Interface determinants of a minibinder for a bacterial RES domain protein

The target is a bacterial RES domain-containing protein, possibly one domain of a longer chain. Its site combines the aromatic and basic side chains of an N-terminal helical region with a loop rich in hydrophobic residues. All structures and binding effects described here, however plausible, are computed rather than measured.

Target sequence: MTDRPAFRSWRSYWNFSREVSRRRRYIWSEETKVFLDTVAATVDKRIRELPPSKVFWRAQLGHGWRFEDQIDDDIPAAFEPKRMRPLADRAYEGRVNPKGIPCLYIATTKDSAMSEVRPGVGSLISVAQFKTTRALRLVDCSVHHASQKFYLEEPDADEREEAVWAQIDHAFADPVTRSDDTAGYAPTQLLAELFADLGYDGVVYKSAFGDDGFNIALFDLDAAEQLNCFLYRARKAVFEFTQEDNPYFIRKKSED

Starting binder, 63 residues in three helices: MRDYPRFDSQAEYIAFFRQFFTDEELQDLLQDFFDRFQHLIESDEDYIRFLQNFYYFELRRRQ

Here is the predicted structure of the unmutated complex.
């Protein structure tokens, strides 16, 4: 007999997500405790190790200033290094971190990093490379971000595990549309806190912007150091749209 | 007044709807349901109720 616990249902992530988003976020139900214990026991297949000295990208919307001798005046320049890092005691919440507890968000590509700050066309963006300072153990929540399986009947334990982790992957990848739905961050923030408590250094997840990029959130702000900073301007935005509903049509009246 | 059976579990209503749909049809409808309405589900009761209503809507459409 294996001592690997199994998720109760292929729907267990949805039940957890609804519970922590809408009911008990901090003082957990027994069902939530069991779910999180099962996540902890099954995370072993999701470990990604990064060596030191790997280079990633971080962007911040906006710019600083530097003095230009040629015109005897200040011109736009990339932010100073401290503007490129989260403040240790004043972090805004994100997908991985609650308000007031910072983490370092970085991306595998420059374009993904700049897209994540959601610039308007013509906006100036400060973007920097960050280098990992030590070996890191990350939880990979990007594996099945674009696929979900749905079951007519409960599948076996291995299929339930795959389904739940695919739903976790999807949850980390799914864009949260506005600060007015801040409850949407609760499930991923709780999972991230679990991963930090288990001793992992961060989370990898799929970027909502583009096909090629991944995001990394590091729990330790000192796990990466800034190398440089560049000033960019957003020149073009490309959107892809899908229809969400059946259309209705307004009938014109014939003449009276 | 409509008299439709109501079920409290997925196993029960899937067994009922198998009288009218193949498993392939049920699976296709399930995928379509989640693609379109997953974000509206706020409880297990919503899931059970909405999915049953969705299958009943499709059953009525066939007849």
């Amino acid at each position: 007999m294996t001592d690997r616990p199994a998720f109760r249902s292929w729907r267990s992530y949805w039940n957890f997500s609804r519970e922590v988003s809408r009911r008990r976020r901090y003082i957990w139900s027994e069902e939530t405790k069991v779910f999180l214990d099962t996540v902890a026991a099954t995370v072993d297949k999701r470990i990604r190790e990064l060596p030191p000295s790997k280079v990633f990208w971080r962007a911040q919307l906006g710019h600083g200033w530097r003095f230009e001798d040629q015109i005897d005046d200040d011109i736009p320049a990339a932010f100073e290094p401290k503007r490129m890092r989260p403040l240790a005691d004043r972090a805004y919440e994100g997908r991985v971190n609650p308000k007031g507890i910072p983490c370092l968000y970085i991306a595998t590509t420059k374009d993904s990093a700049m897209s994540e700050v959601r610039p308007g066309v013509g906006s100036l963006i400060s973007v920097a490379q960050f280098k990992t300072t030590r070996a890191l153990r990350l939880v990979d929540c990007s594996v099945h971000h674009a696929s979900q399986k749905f079951y007519l009947e409960e599948p076996d334990a291995d299929e339930r595990e795959e389904a739940v982790w695919a739903q976790i992957d999807h949850a980390f990848a799914d864009p949260v549309t506005r600060s007015d739905d801040t409850a949407g961050y609760a499930p991923t923030q709780l999972l991230a806190e679990l991963f930090a408590d288990l001793g992992y250094d961060g989370v990898v997840y799929k970027s909502a912007f583009g096909d090629d990029g991944f995001n990394i959130a590091l729990f330790d702000l000192d796990a990466a150091e800034q190398l440089n900073c560049f000033l960019y301007r957003a020149r073009k935005a490309v959107f892809e749209f899908t229809q969400e509903d059946n259309p209705y049509f307004i009938r014109k009246k014939s003449e009276d | 007044m409509r008299d439709y059976p109501r079920f409290d579990s997925q196993a029960e209503y899937i067994a009922f709807f198998r009288q009218f749909f193949t498993d392939e049809e049920l699976q296709d409808l399930l995928q379509d349901f989640f693609d379109r309405f997953q974000h509206l589900i706020e409880s297990d009761e919503d899931y059970i109720r909405f999915l049953q209503n969705f299958y009943y809507f499709e059953l009525r459409r066939r007849q």

Initially, binder I14, L26 and L30 gather around target L152, while binder F34 meets target W10, W14 and F150. Each mutant is compared with the reference, the best design up to that point.

The mutant I14Q+L30D+F34E+S43N is predicted to bind worse. Binder I14, L30 and F34 cover hydrophobic target residues, including W14, F150 and L152, which polar or acidic replacements probably suit poorly. The mutant cannot be placed reliably, so its contacts are unknown.

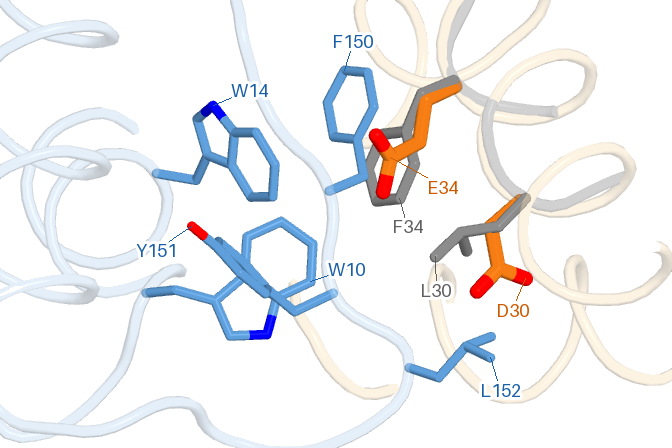
L30D+F34E overlaid on the reference pose near target W10, W14 and F150 to L152, with old side chains gray, new ones orange and target residues blue. In every panel, a dashed line is a polar contact in that particular model; some don't hold up in repeat predictions, and the text doesn't count them.

Computed binding goes down with Q27K+Q38H+I41P+S43N. In the reference, binder Q27 hydrogen-bonds to the target F150 backbone and binder Q38 rests on target W14. The swaps may disturb both contacts, and proline may constrain the binder loop, but no dependable pose emerges to confirm this.

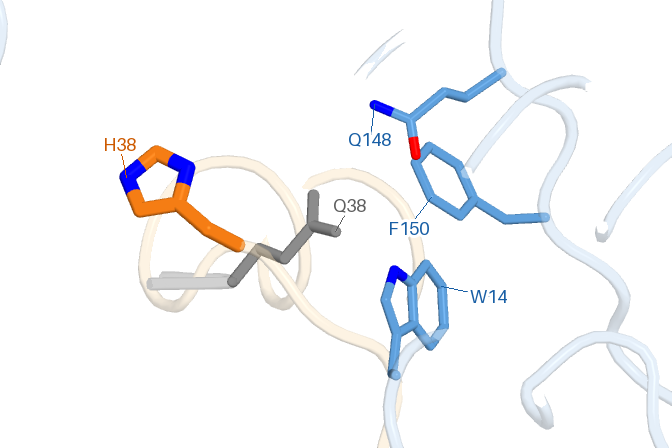
Q38H overlaid on the reference pose beside target W14, Q148 and F150.

D35N+D44E is predicted to be neutral and is not retained. Binder D44 forms salt bridges with target R11 and R18, whereas the longer E44 keeps only the first. Binder position 35, previously free, now grazes target F150.

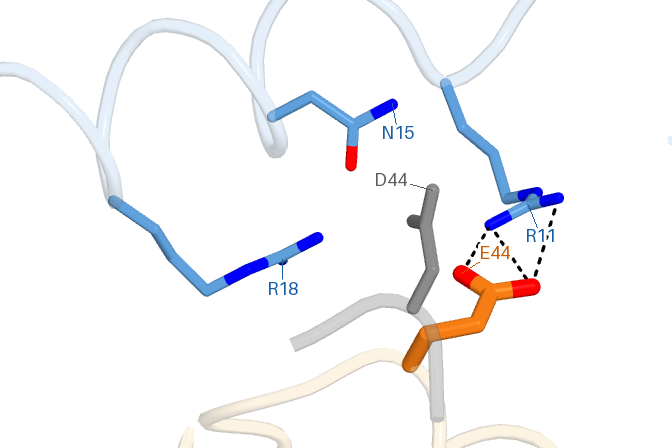
D44E with target R11, N15 and R18.

The calculation disfavors R18M+F34W. Methionine cannot reproduce the salt bridge from binder R18 to target E153, and tryptophan may crowd the aromatic cluster that binder F34 occupies. Both explanations are inferences, as the mutant's placement is uncertain.

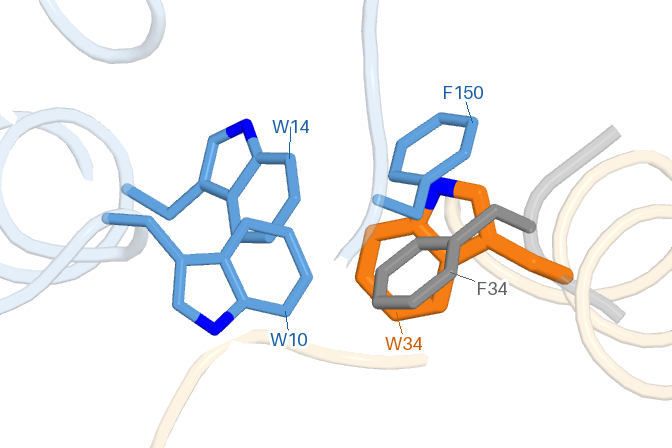
F34W overlaid on the reference pose among target W10, W14 and F150.

R6D+Q10F+Q27N+S43D gives a predicted loss. Binder Q10 and Q27 hydrogen-bond to the backbone of the target loop from F150 to L152; a phenylalanine side chain cannot do so, and asparagine has less reach. Without a trustworthy pose, the loss cannot be traced to any one swap.

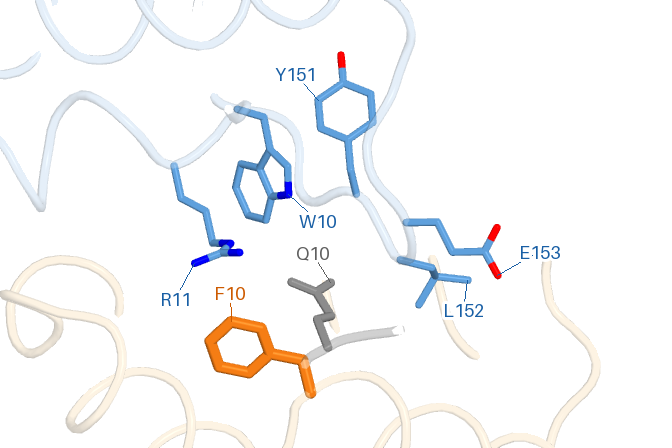
Q10F with target W10, R11 and Y151 to E153.

R18D+Q31R+I41P is predicted to be strongly deleterious. It puts an acid where binder R18 pairs with target E153, which could cause repulsion, and a charge where binder Q31 lies against target F150. The proline may contribute too, and the new geometry is unresolved.

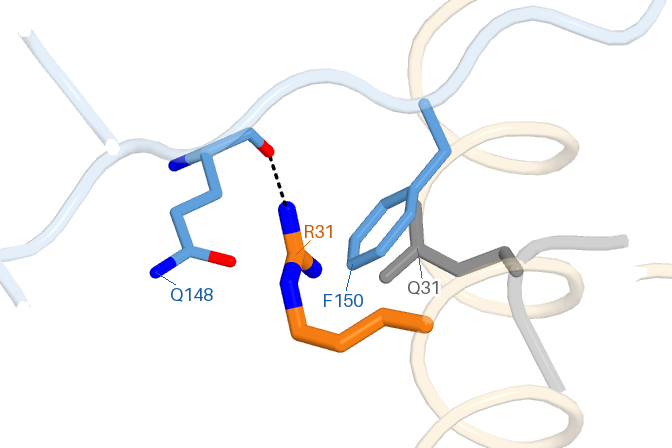
Q31R beside target Q148 and F150.

Q10F+Y47F brings a large predicted gain and becomes the reference. Binder position 10 trades its hydrogen bonds for packing against target W10, R11 and F150. Binder Y47 touches only target R11, but F47, lacking the hydroxyl, also reaches W10, W14 and F150. The pose shifts: binder D23 meets target L152 and binder Q31 bonds to the target Q148 backbone, while binder L30 leaves target Y151 and L152. Nonpolar rings appear to suit this aromatic patch, although neither swap is tested alone and Q10F also occurs in an earlier, disfavored mutant.

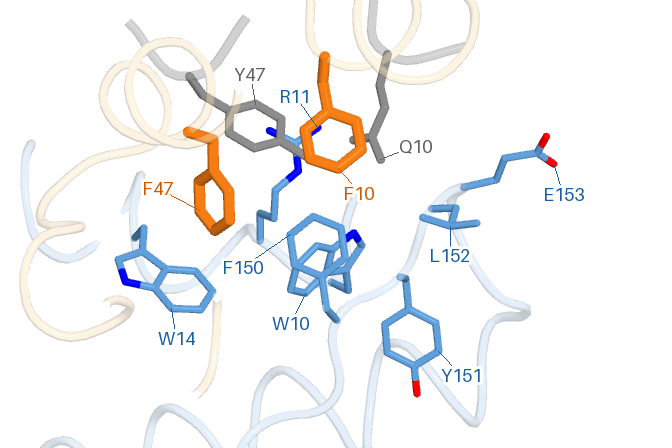
Q10F+Y47F with target W10, R11, W14 and F150 to E153.

With F10Y+R18H+D44L, computed binding goes down sharply. Binder Y10 gains hydrogen bonds to the target loop backbone but gives up target W10. Binder H18 loses the salt bridge to target E153, and binder L44 loses that to target R11, despite new contacts with target W14 and R18. The missing charge pairs may outweigh these additions.

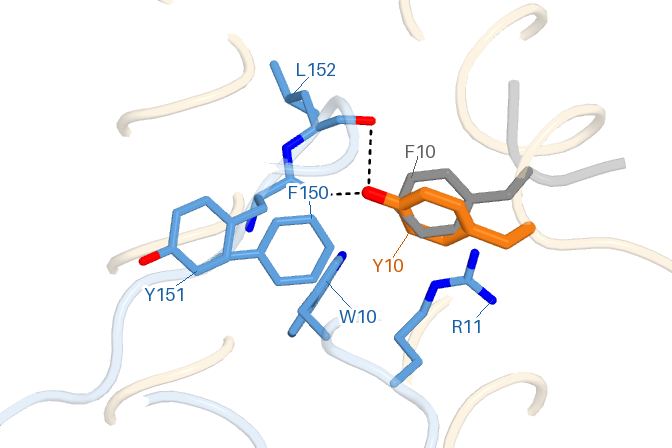
F10Y with target W10, R11 and F150 to L152.

The mutant S43F+F47K is predicted to bind far worse. Lysine replaces the binder ring that contacts target W10, R11, W14 and F150, plausibly burying a positive charge near an arginine. A bulky ring also replaces the small binder S43 beside target R18. No reliable complex is obtained.

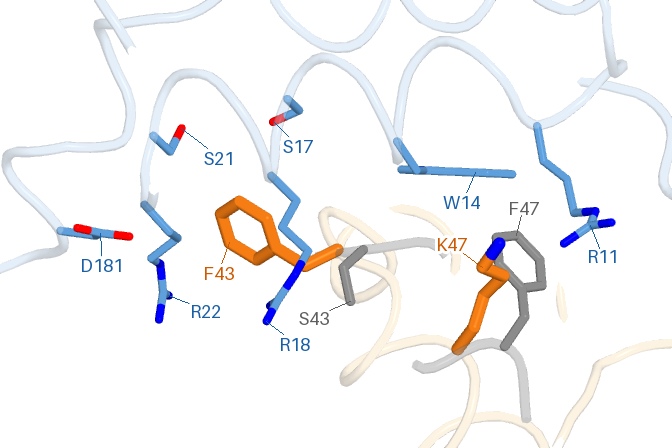
S43F+F47K near target R11, W14, S17, R18 and R22.

A large predicted loss follows D23M+R61H. In the reference, binder D23 touches target L152 and binder R61 touches target Y248. These modest contacts do not readily explain the size of the loss, and the mutant's pose is uncertain.

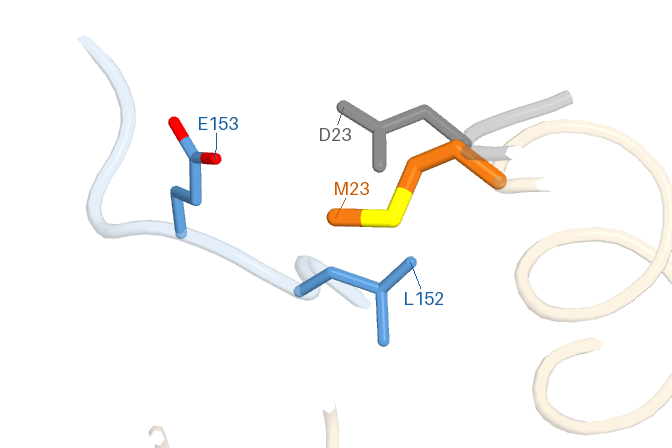
D23M beside target L152 and E153.

L40I+L51Y+N53W is strongly disfavored by the calculation. Binder positions 40 and 53 stay clear of the target, while binder Y51 presses on target F150, which leucine only grazes. The pose shifts, separating binder F10 from target W10 and F150, and binder I14 from target L152. The added bulk may displace more useful packing.

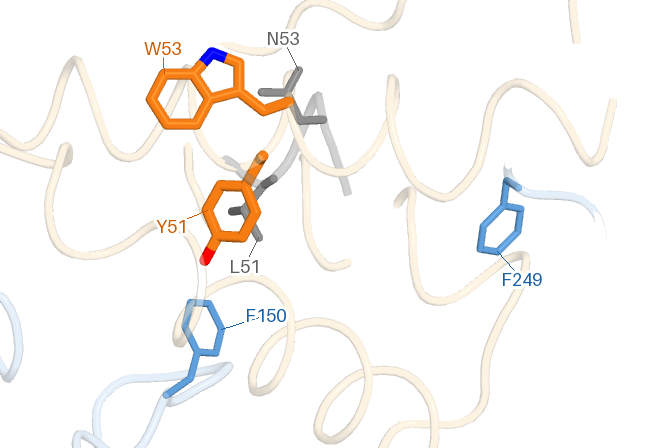
L51Y+N53W with target F150 and F249.

L40Y+F47L is predicted to be deleterious. Binder L47 retains target R11 and W14 but loses W10 and F150, suggesting that leucine is too small to span the patch. Binder position 40, previously free, makes only glancing contact with target E244 and D245.

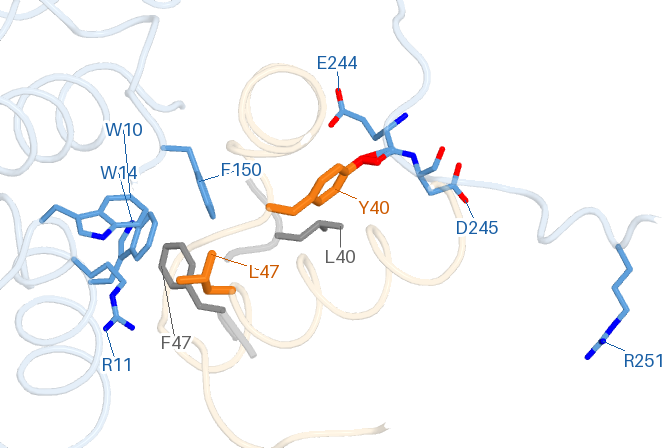
L40Y+F47L with target W10, R11, W14, F150, E244 and D245.

Computed binding goes down steeply for I41F+N53R. Binder I41 holds target W14 through packing and a backbone hydrogen bond, an arrangement that a larger ring might upset. Binder N53 has no lasting target contact, but with no credible mutant pose its swap cannot be dismissed.

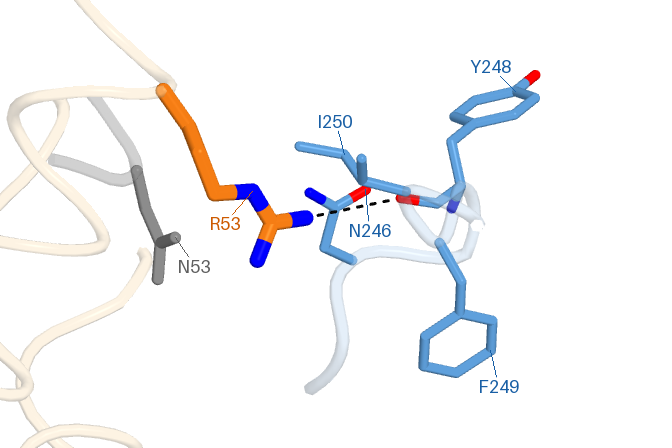
N53R near target N246, Y248, F249 and I250.

F10Q+F37Y+S43D+F47Y is predicted to bind much worse. Restoring binder Q10 and Y47 removes both positions' contacts with target W10 and F150, and the pose shifts. This supports the value of the phenylalanine pair, although binder Y37 also loses target N246, and binder D43 only brushes target R18, against which serine packs.

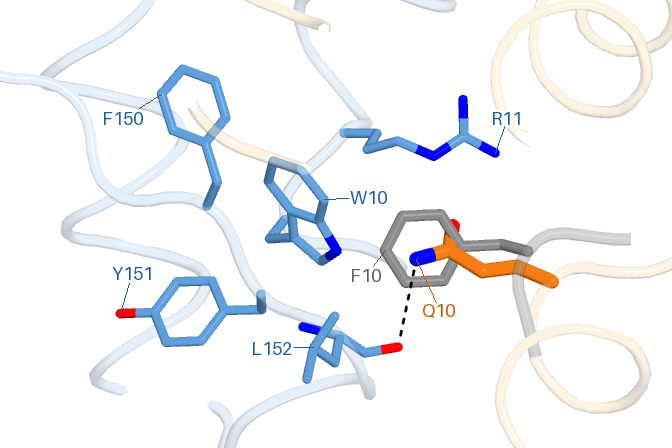
F10Q with target W10, R11 and F150 to L152.

Computed binding goes up with Q38F+E42R+D44E+E45D, and all four swaps enter the reference. Binder positions 38, 42 and 45 previously make little or no contact. Now binder F38 lies against target W14, Q148, Q167 and H170. Binder R42 forms a salt bridge with target D174 and a backbone hydrogen bond to target S17, while binder D45 pairs with target R18 and R22. Binder E44 keeps the bridge to target R11 and adds a backbone hydrogen bond with target W14. Broader packing and matched charges probably share the credit.

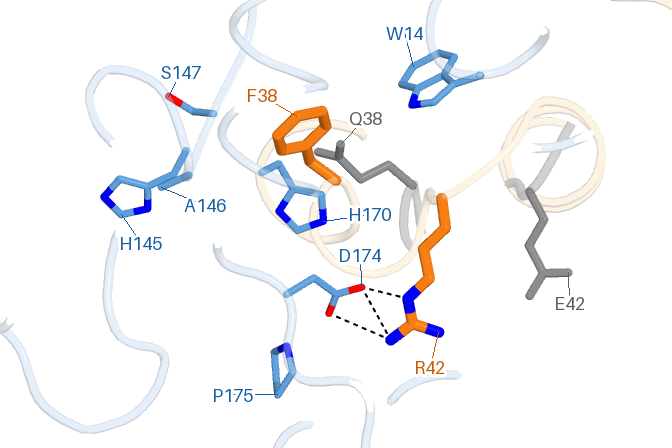
Q38F+E42R with target W14, H170 and D174.

The calculation favors F33E+S43D+F57A, which is carried forward. Binder S43 contacts target R18, and D43 adds target S17 and a salt bridge to target R22. Binder position 33 stays outside the interface, while binder A57 gives up the ring's contacts with target D245 and N246. Elsewhere, binder D35 bonds to target Q148 and binder L51 meets target F150, but binder E44 loses its bridge to target R11. Because S43D also appears in two disfavored mutants, any benefit from it may depend on the remodelled loop around it.

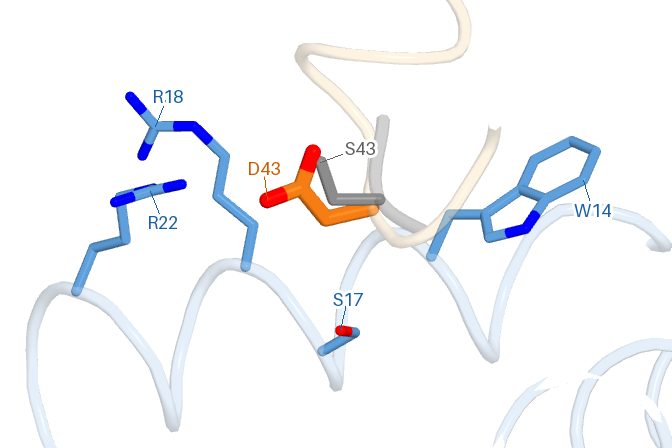
S43D with target W14, S17, R18 and R22.

The best design overall, Q10F+F33E+Q38F+E42R+S43D+D44E+E45D+Y47F+F57A, is predicted to bind far better than the start, with a confidently modelled interface.

Final sequence: MRDYPRFDSFAEYIAFFRQFFTDEELQDLLQDEFDRFFHLIRDEDDFIRFLQNFYYAELRRRQ

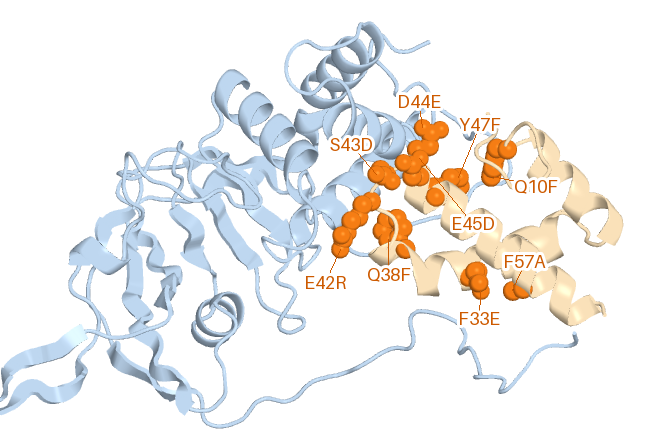
The final complex, with the target pale blue, the binder pale orange and side chains that differ from the start as orange spheres.

Taken together, the predictions favor a binder that covers target W10, W14 and F150 with nonpolar rings. Phenylalanines at binder positions 10 and 47 jointly give the largest predicted gain, and binder F34, F38 and I41 extend the packing around target W14. Along the target loop, the favored design keeps aliphatic I14, L26 and L30 against target L152 or F150, and uses its Q27 and Q31 to hydrogen-bond to the target backbone.

Around this core, the predictions favor complementary charges: binder R18 for target E153, binder R42 for target D174 and D180, and acids at binder positions 43 to 45 facing target R18 and R22. They disfavor mutants that put charges at binder positions 30, 34 or 47, remove binder R18, shrink binder F47, replace binder I41 with proline or phenylalanine, or enlarge binder F34 or L51. Since every mutant combines several swaps, each of these positional preferences remains an inference.